The binder covers a mostly helical surface of its target, a DUF4154 domain-containing protein from Pseudomonadota. Nonpolar and aromatic side chains lie along this surface, with arginines nearby.

Target sequence: MKNLVLHLLISAVLYLPSQSLLADAAVDERAMKAAYLYNFTLFAQWPSLPDADFQFCVLGSTPLDEELTHLEGKKAQNGLPISIRWVLPNESFSGCQVLYIDERNRRTLDSLLHRLAASPVLTITDATGFADRGIMIEMRRQGPRIVFDVNLAAARRVNLDFSARLLKLASFVAYRS

Starting minibinder, 63 residues: MKIRFSFFGSEEEVYEYDEEEMEEALENEEEYIENLIDGDDDDEELERKLYLLYLLDRYKRRR

A model of the two together, with the target as the first chain:
Amino acid sequence: MKNLVLHLLISAVLYLPSQSLLADAAVDERAMKAAYLYNFTLFAQWPSLPDADFQFCVLGSTPLDEELTHLEGKKAQNGLPISIRWVLPNESFSGCQVLYIDERNRRTLDSLLHRLAASPVLTITDATGFADRGIMIEMRRQGPRIVFDVNLAAARRVNLDFSARLLKLASFVAYRS
Amino acid sequence: MKIRFSFFGSEEEVYEYDEEEMEEALENEEEYIENLIDGDDDDEELERKLYLLYLLDRYKRRR
Repeated sequence: MKNLVLHLLISAVLYLPSQSLLADAAVDERAMKAAYLYNFTLFAQWPSLPDADFQFCVLGSTPLDEELTHLEGKKAQNGLPISIRWVLPNESFSGCQVLYIDERNRRTLDSLLHRLAASPVLTITDATGFADRGIMIEMRRQGPRIVFDVNLAAARRVNLDFSARLLKLASFVAYRS
Repeated sequence: MKIRFSFFGSEEEVYEYDEEEMEEALENEEEYIENLIDGDDDDEELERKLYLLYLLDRYKRRR
């Protein structure tokens, strides 16, 4: 009888936090995207890394801004702390290891890609169809999950690569232009 | 004791973490990350552990 009461109390406690998580469904999707953005910093391979902070750049303001602030100071490759840097469309991407680009940049995407063409900057988006146009990683929602596609050809043109484990986890990998 | 998180209301997409796993990841995050990158986990276990890295700050605040 004491064990039954204890199990019921533990179950009730667990359900309360679960209901809170369900009530925050839209926040959970943004949190899942931020988790994947962090993971991409761990599994991508740059031709060189700086002696300073790992620069995670964000193009303009985005719906993910609040979640992205939680990446500040987390350790990327080689123990480099992440520094989040919001950049305006007309600013230089010099020093960026990552550039996150969302739907708001659809109209200027071709100009953006031209400016990035020779740079080993990992470009990541959640805007539909951007990977087909040369963005290196495209996240998308598939039911309750986030999945991603990799334009590996685009990444390799600037000497970026990915761990085999990341490529295996991808929903689709484009090996050719 | 297990801690359970459901994704966006899906009863089928539930990852479970025990407190020992969470504590170990908190105490040695760099080694935990290295083992994720170089380890043998299958795709589902890798994804589960990657999501744990995101949740560590929330778990820390709840303590």

The structures and binding outcomes described here are all computational predictions, not measurements. At the outset, the binder's third helix lies against the target helix bearing M32, A35, Y36, N39 and F43, while binder loops reach target R141, R145 and R165. Each step makes one or more replacements in the incumbent, the best binder so far.

## Step 1: Y51I+Y54F+R58V

In helix 3, binder Y51 touches target M32 and A35, Y54 touches target A34 and A35, and R58 has no steady partner. The combination is favored by the calculation and becomes the incumbent.

I51 now meets target M32 and Y36, F54 adds target A31 and L71, and V58 grazes target A25. The binder shifts, and its R4 forms backbone hydrogen bonds with target A23 and A25. Less polar side chains may suit this patch, but no single replacement can take the credit.

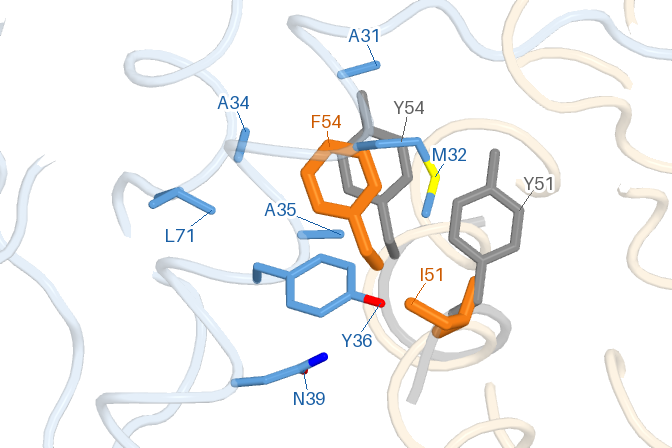
Y54F and Y51I near target M32, A35, Y36 and L71, with old side chains gray, new ones orange and target residues blue. Here and below, any dashes link polar atoms that lie close in one sampled model; some don't hold up in repeat predictions, and the text doesn't count them.

## Step 2: E47F

Binder E47, in helix 3, hydrogen-bonds to target Y36 and forms a salt bridge with target R145. With phenylalanine, the modelled interaction gets much stronger, and the replacement is kept.

In a shifted pose, F47 nestles among target Y36, N39, F43, L166 and L169, with a backbone hydrogen bond to N39. Binder F8 also gains target R145 and I146. Burying a ring in this largely nonpolar pocket probably outweighs the polar bonds given up.

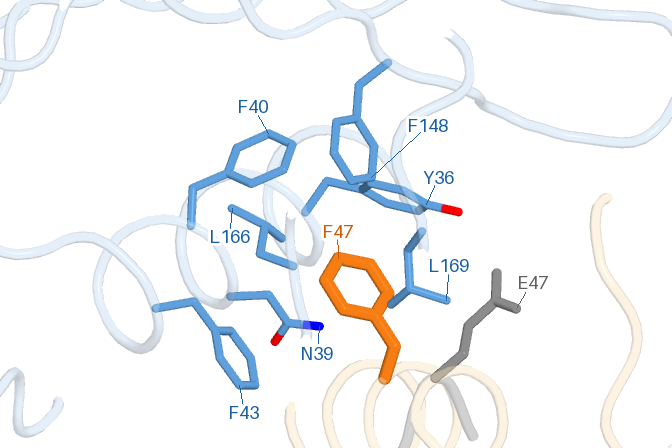
E47F amid target Y36, N39, F43, L166 and L169.

## Step 3: D41E+F47M+F54V

Binder D41, in a loop, makes a backbone hydrogen bond to target R165. F47 fills its pocket, and F54 now touches target A34, A35, Y38, H70, L71 and K74. This set is predicted to destabilize the complex greatly and is dropped.

E41 adds a salt bridge to target R165, but the binder moves, leaving M47 with only target L169 and V54 with only target A35. Losing both rings is the likely cost, though the effects are not separated.

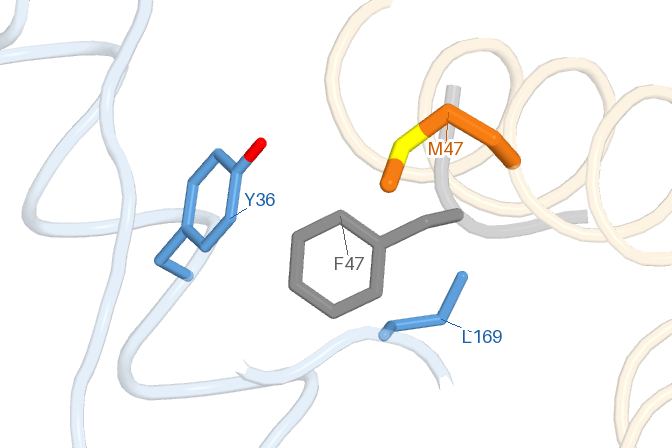
F47M beside target Y36 and L169, with the old binder overlaid on the new pose.

## Step 4: F54N

Binder F54, which spans the target from A34 and Y38 across to L71 and K74, now changes alone. The calculation strongly disfavors asparagine, so F54 stays.

The pose shifts, and N54 retains only target A35 while hydrogen-bonding to target N39. A small polar group apparently cannot substitute for the ring's broad nonpolar face.

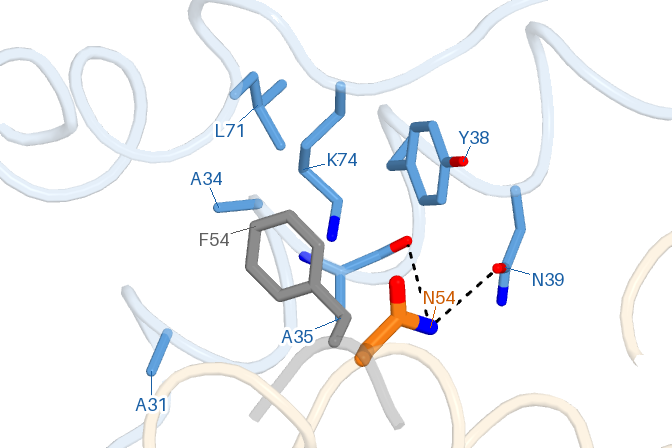
F54N among target A35, Y38, N39, L71 and K74.

## Step 5: I37T

In helix 2, binder I37 rests on target F43 and makes a backbone hydrogen bond to target R165. With threonine, the modelled interaction gets weaker, and the incumbent stands.

T37 preserves the hydrogen bond but loses target F43, presumably because threonine is smaller and more polar.

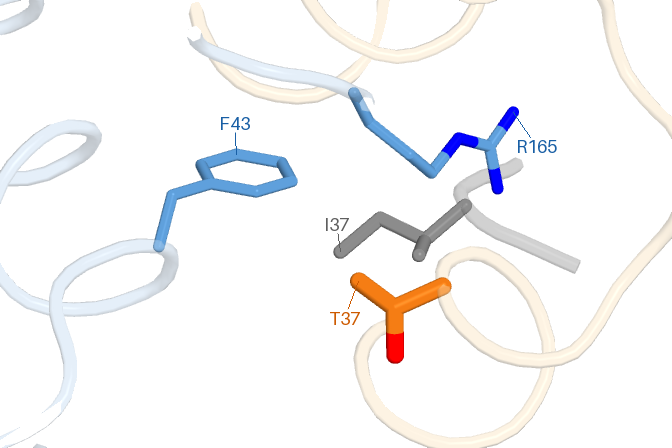
I37T beside target F43 and R165.

## Step 6: I51Y

Binder I51, now against target M32, A35 and Y36, returns to its starting tyrosine. The reversal is heavily disfavored by the calculation and is discarded.

No reliable pose emerges, so the new contacts are unknown. A ring here may be too bulky for the present arrangement.

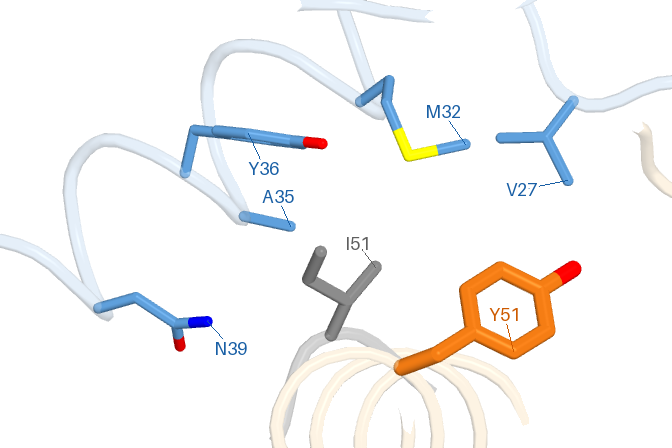
I51Y overlaid on the incumbent's pose, near target M32, A35 and Y36.

## Step 7: L46E+L56I+R63M

Binder L46, in helix 3, lies against target F43 and R165. Neither L56 in the same helix nor the terminal R63 has a lasting target contact. Together the replacements are predicted to destabilize the complex, and none is kept.

E46 retains both neighbors and adds a salt bridge to target R165, while I56 and M63 remain unengaged. The contacts do not explain the loss, although stripping water from a charge beside target F43 could be costly.

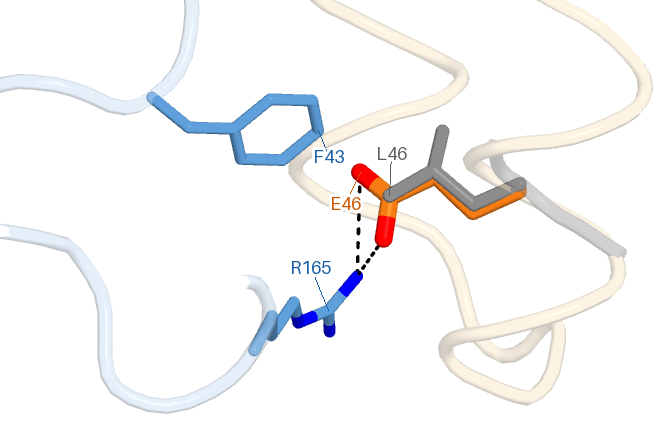
L46E next to target F43 and R165.

## Step 8: D41V

Binder loop residue D41 meets target R165 through a backbone hydrogen bond. Valine leaves the modelled interaction essentially unchanged, and the incumbent keeps D41.

V41 makes the same bond, which suggests that the side chain matters little here.

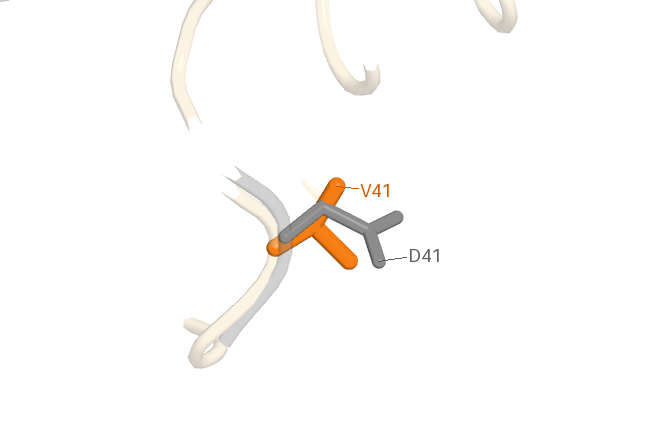
D41V, with no target residue near enough to draw.

## Step 9: L46W

Binder L46, the neighbor of target F43 and R165, becomes tryptophan. The modelled interaction gets far weaker, so leucine remains.

W46 additionally reaches target L169, but the binder shifts, losing contacts that include its I37 hydrogen bond to target R165. The large ring may win local contact by displacing the rest of the interface.

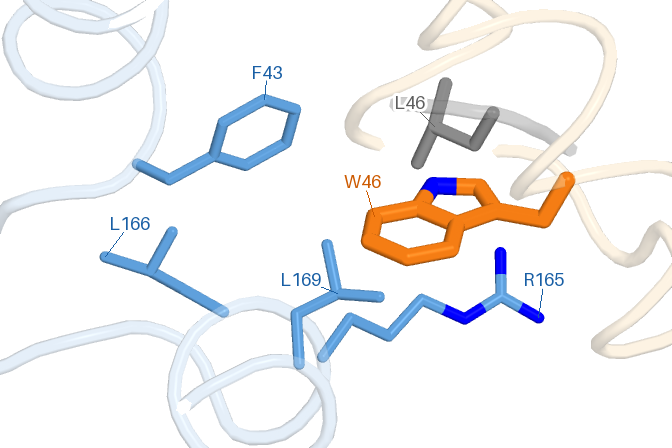
L46W with target F43, R165, L166 and L169.

## Step 10: E13D

From a loop, binder E13 forms a salt bridge with target R145. Shortening it is predicted to destabilize the complex substantially, and E13 is retained.

D13 still touches target R145 but forms no salt bridge. Binder F47 also loses target F43, and binder L55 loses target A35. Since the charge is the same, reach is probably what matters.

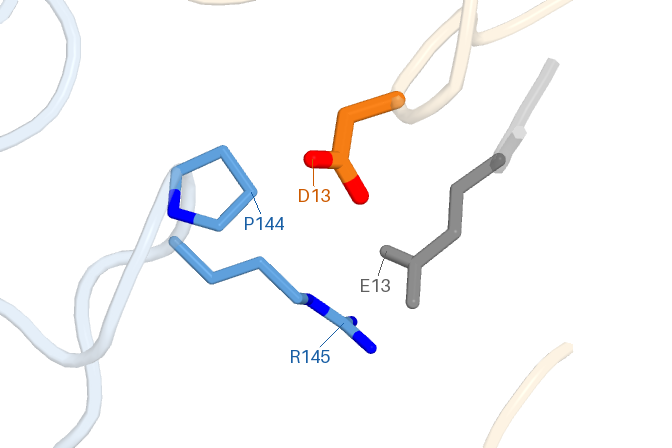
E13D near target P144 and R145.

## Step 11: F7Y

Binder F7, a loop residue, sits against target M32. Adding a hydroxyl is strongly disfavored by the calculation, and the incumbent holds.

Y7 lies against target R141 and P144 instead, and binder D43 loses a salt bridge with target K168. The hydroxyl may be poorly accommodated beside the methionine, sending the ring elsewhere.

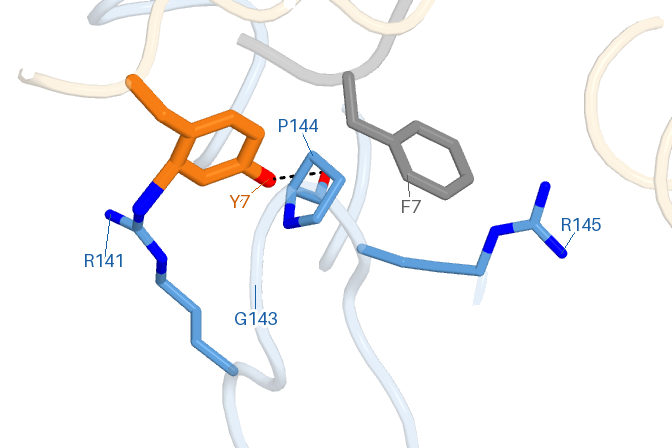
F7Y near target R141, P144 and R145, with the old binder overlaid on the new pose.

## Step 12: I51W

Tryptophan replaces binder I51 against target M32, A35 and Y36. A large destabilization of the complex is predicted, and isoleucine stays.

W51 touches the same residues, so contacts alone give no explanation. Taken with I51Y, the result suggests a space better suited to a compact aliphatic group than to a ring.

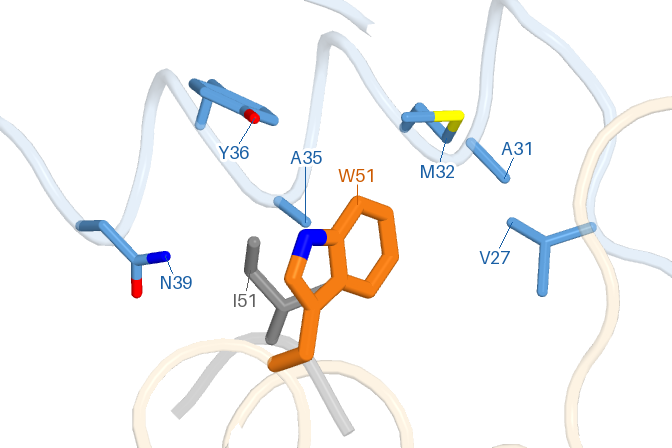
I51W among target M32, A35, Y36 and N39.

## Step 13: R61Y

Late in helix 3, binder R61 only brushes target H70, E72 and K74. The calculation disfavors tyrosine by a wide margin, and R61 is kept.

The variant cannot be placed with confidence, leaving the cause uncertain. A flexible positive side chain may be useful near target E72.

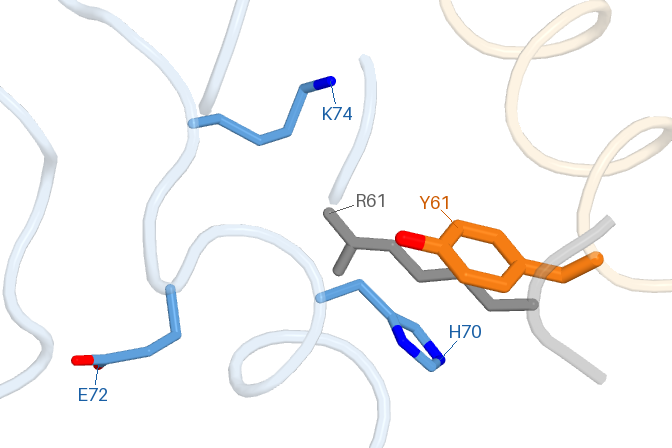
R61Y overlaid on the incumbent's pose, beside target H70, E72 and K74.

## Step 14: F5Y

Binder F5, in strand 1, has no persistent target contact in the incumbent. Predicted stability is about the same with tyrosine, which is not adopted.

Y5 only skims target A25 and V27, probably leaving its hydroxyl little to gain or disturb.

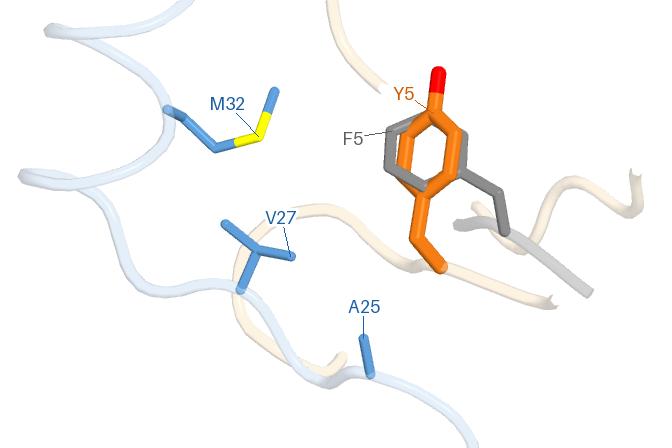
F5Y near target A25, V27 and M32.

## Step 15: E30W

In helix 2, binder E30 leans on target K75. Tryptophan is predicted to stabilize the complex, and this variant becomes the incumbent.

As the pose adjusts, W30 keeps target K75 and extends over target L42, A76, Q77 and G79. The broad indole ring plausibly covers surface that glutamate leaves exposed.

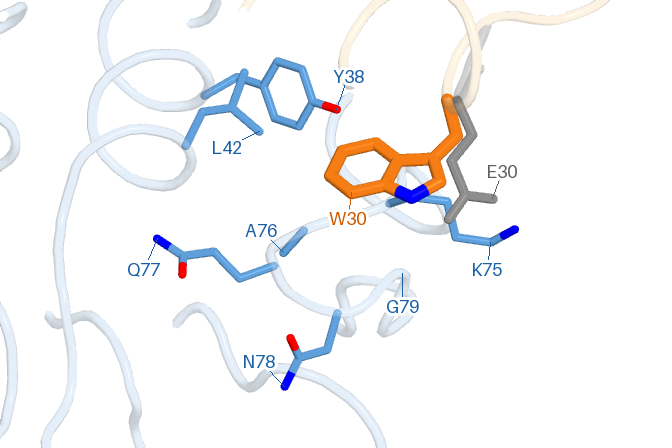
E30W with target L42, K75, A76, Q77 and G79.

## Step 16: F8L+D43E+F47H

Binder loop residue F8 touches target E29, M32, R141 and P144 through I146. In helix 3, D43 forms salt bridges with target R165 and K168 and touches target L169, while F47 occupies its pocket. The modelled interaction gets much weaker, and the set is dropped.

The binder shifts, bringing L8 to target V27, D28 and E29. E43 touches target K168 without either salt bridge, and H47 retains only target Y36, to which it hydrogen-bonds. Any of these changes could contribute.

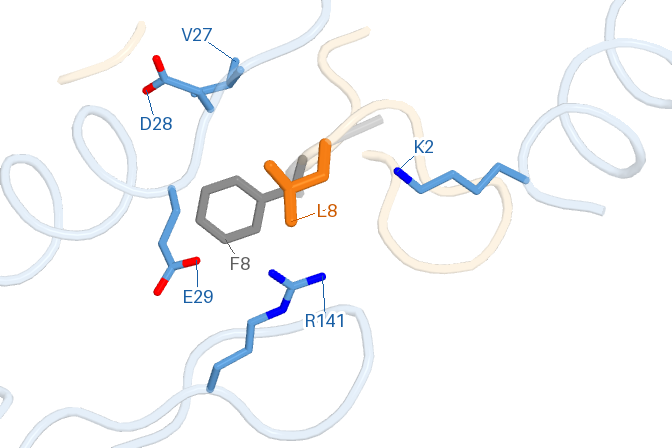
F8L near target V27, D28, E29 and R141, with the old binder overlaid on the new pose.

## What the target wants

The best design is the incumbent from step 15. It carries E30W+E47F+Y51I+Y54F+R58V and is strongly favored over the start by the calculation.

Final sequence: MKIRFSFFGSEEEVYEYDEEEMEEALENEWEYIENLIDGDDDDEELFRKLILLFLLDVYKRRR

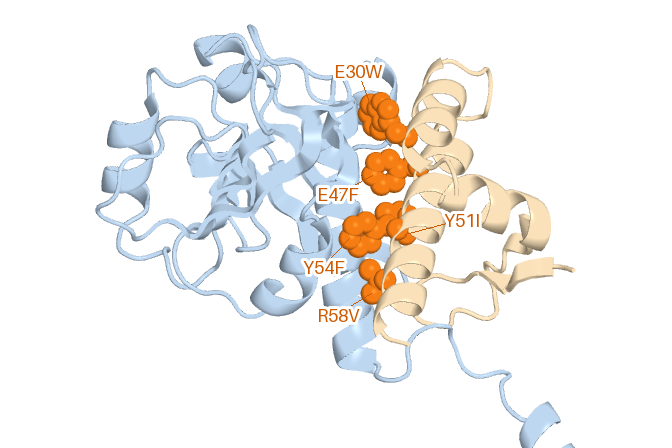
The final complex, with the target pale blue, the binder pale orange and side chains that differ from the start as orange spheres.

The predictions favor a nonpolar core on binder helix 3: phenylalanine at 47 in the pocket around target Y36 and F43, phenylalanine at 54 between target Y38 and L71, and aliphatic residues at 46 and 51. On helix 2, they favor tryptophan at 30 and isoleucine at 37. Around this core they prefer binder F7 against target M32, a glutamate at 13 long enough to pair with target R145, and arginine at 61. Binder positions 5 and 41 tolerate the single replacements tried.

The calculations argue against smaller or polar residues at 37, 54 and probably 47, bulky rings at 46 and 51, and a hydroxyl on the ring at 7. They also caution against trusting an added contact or salt bridge, since either can appear in a design predicted to bind more weakly.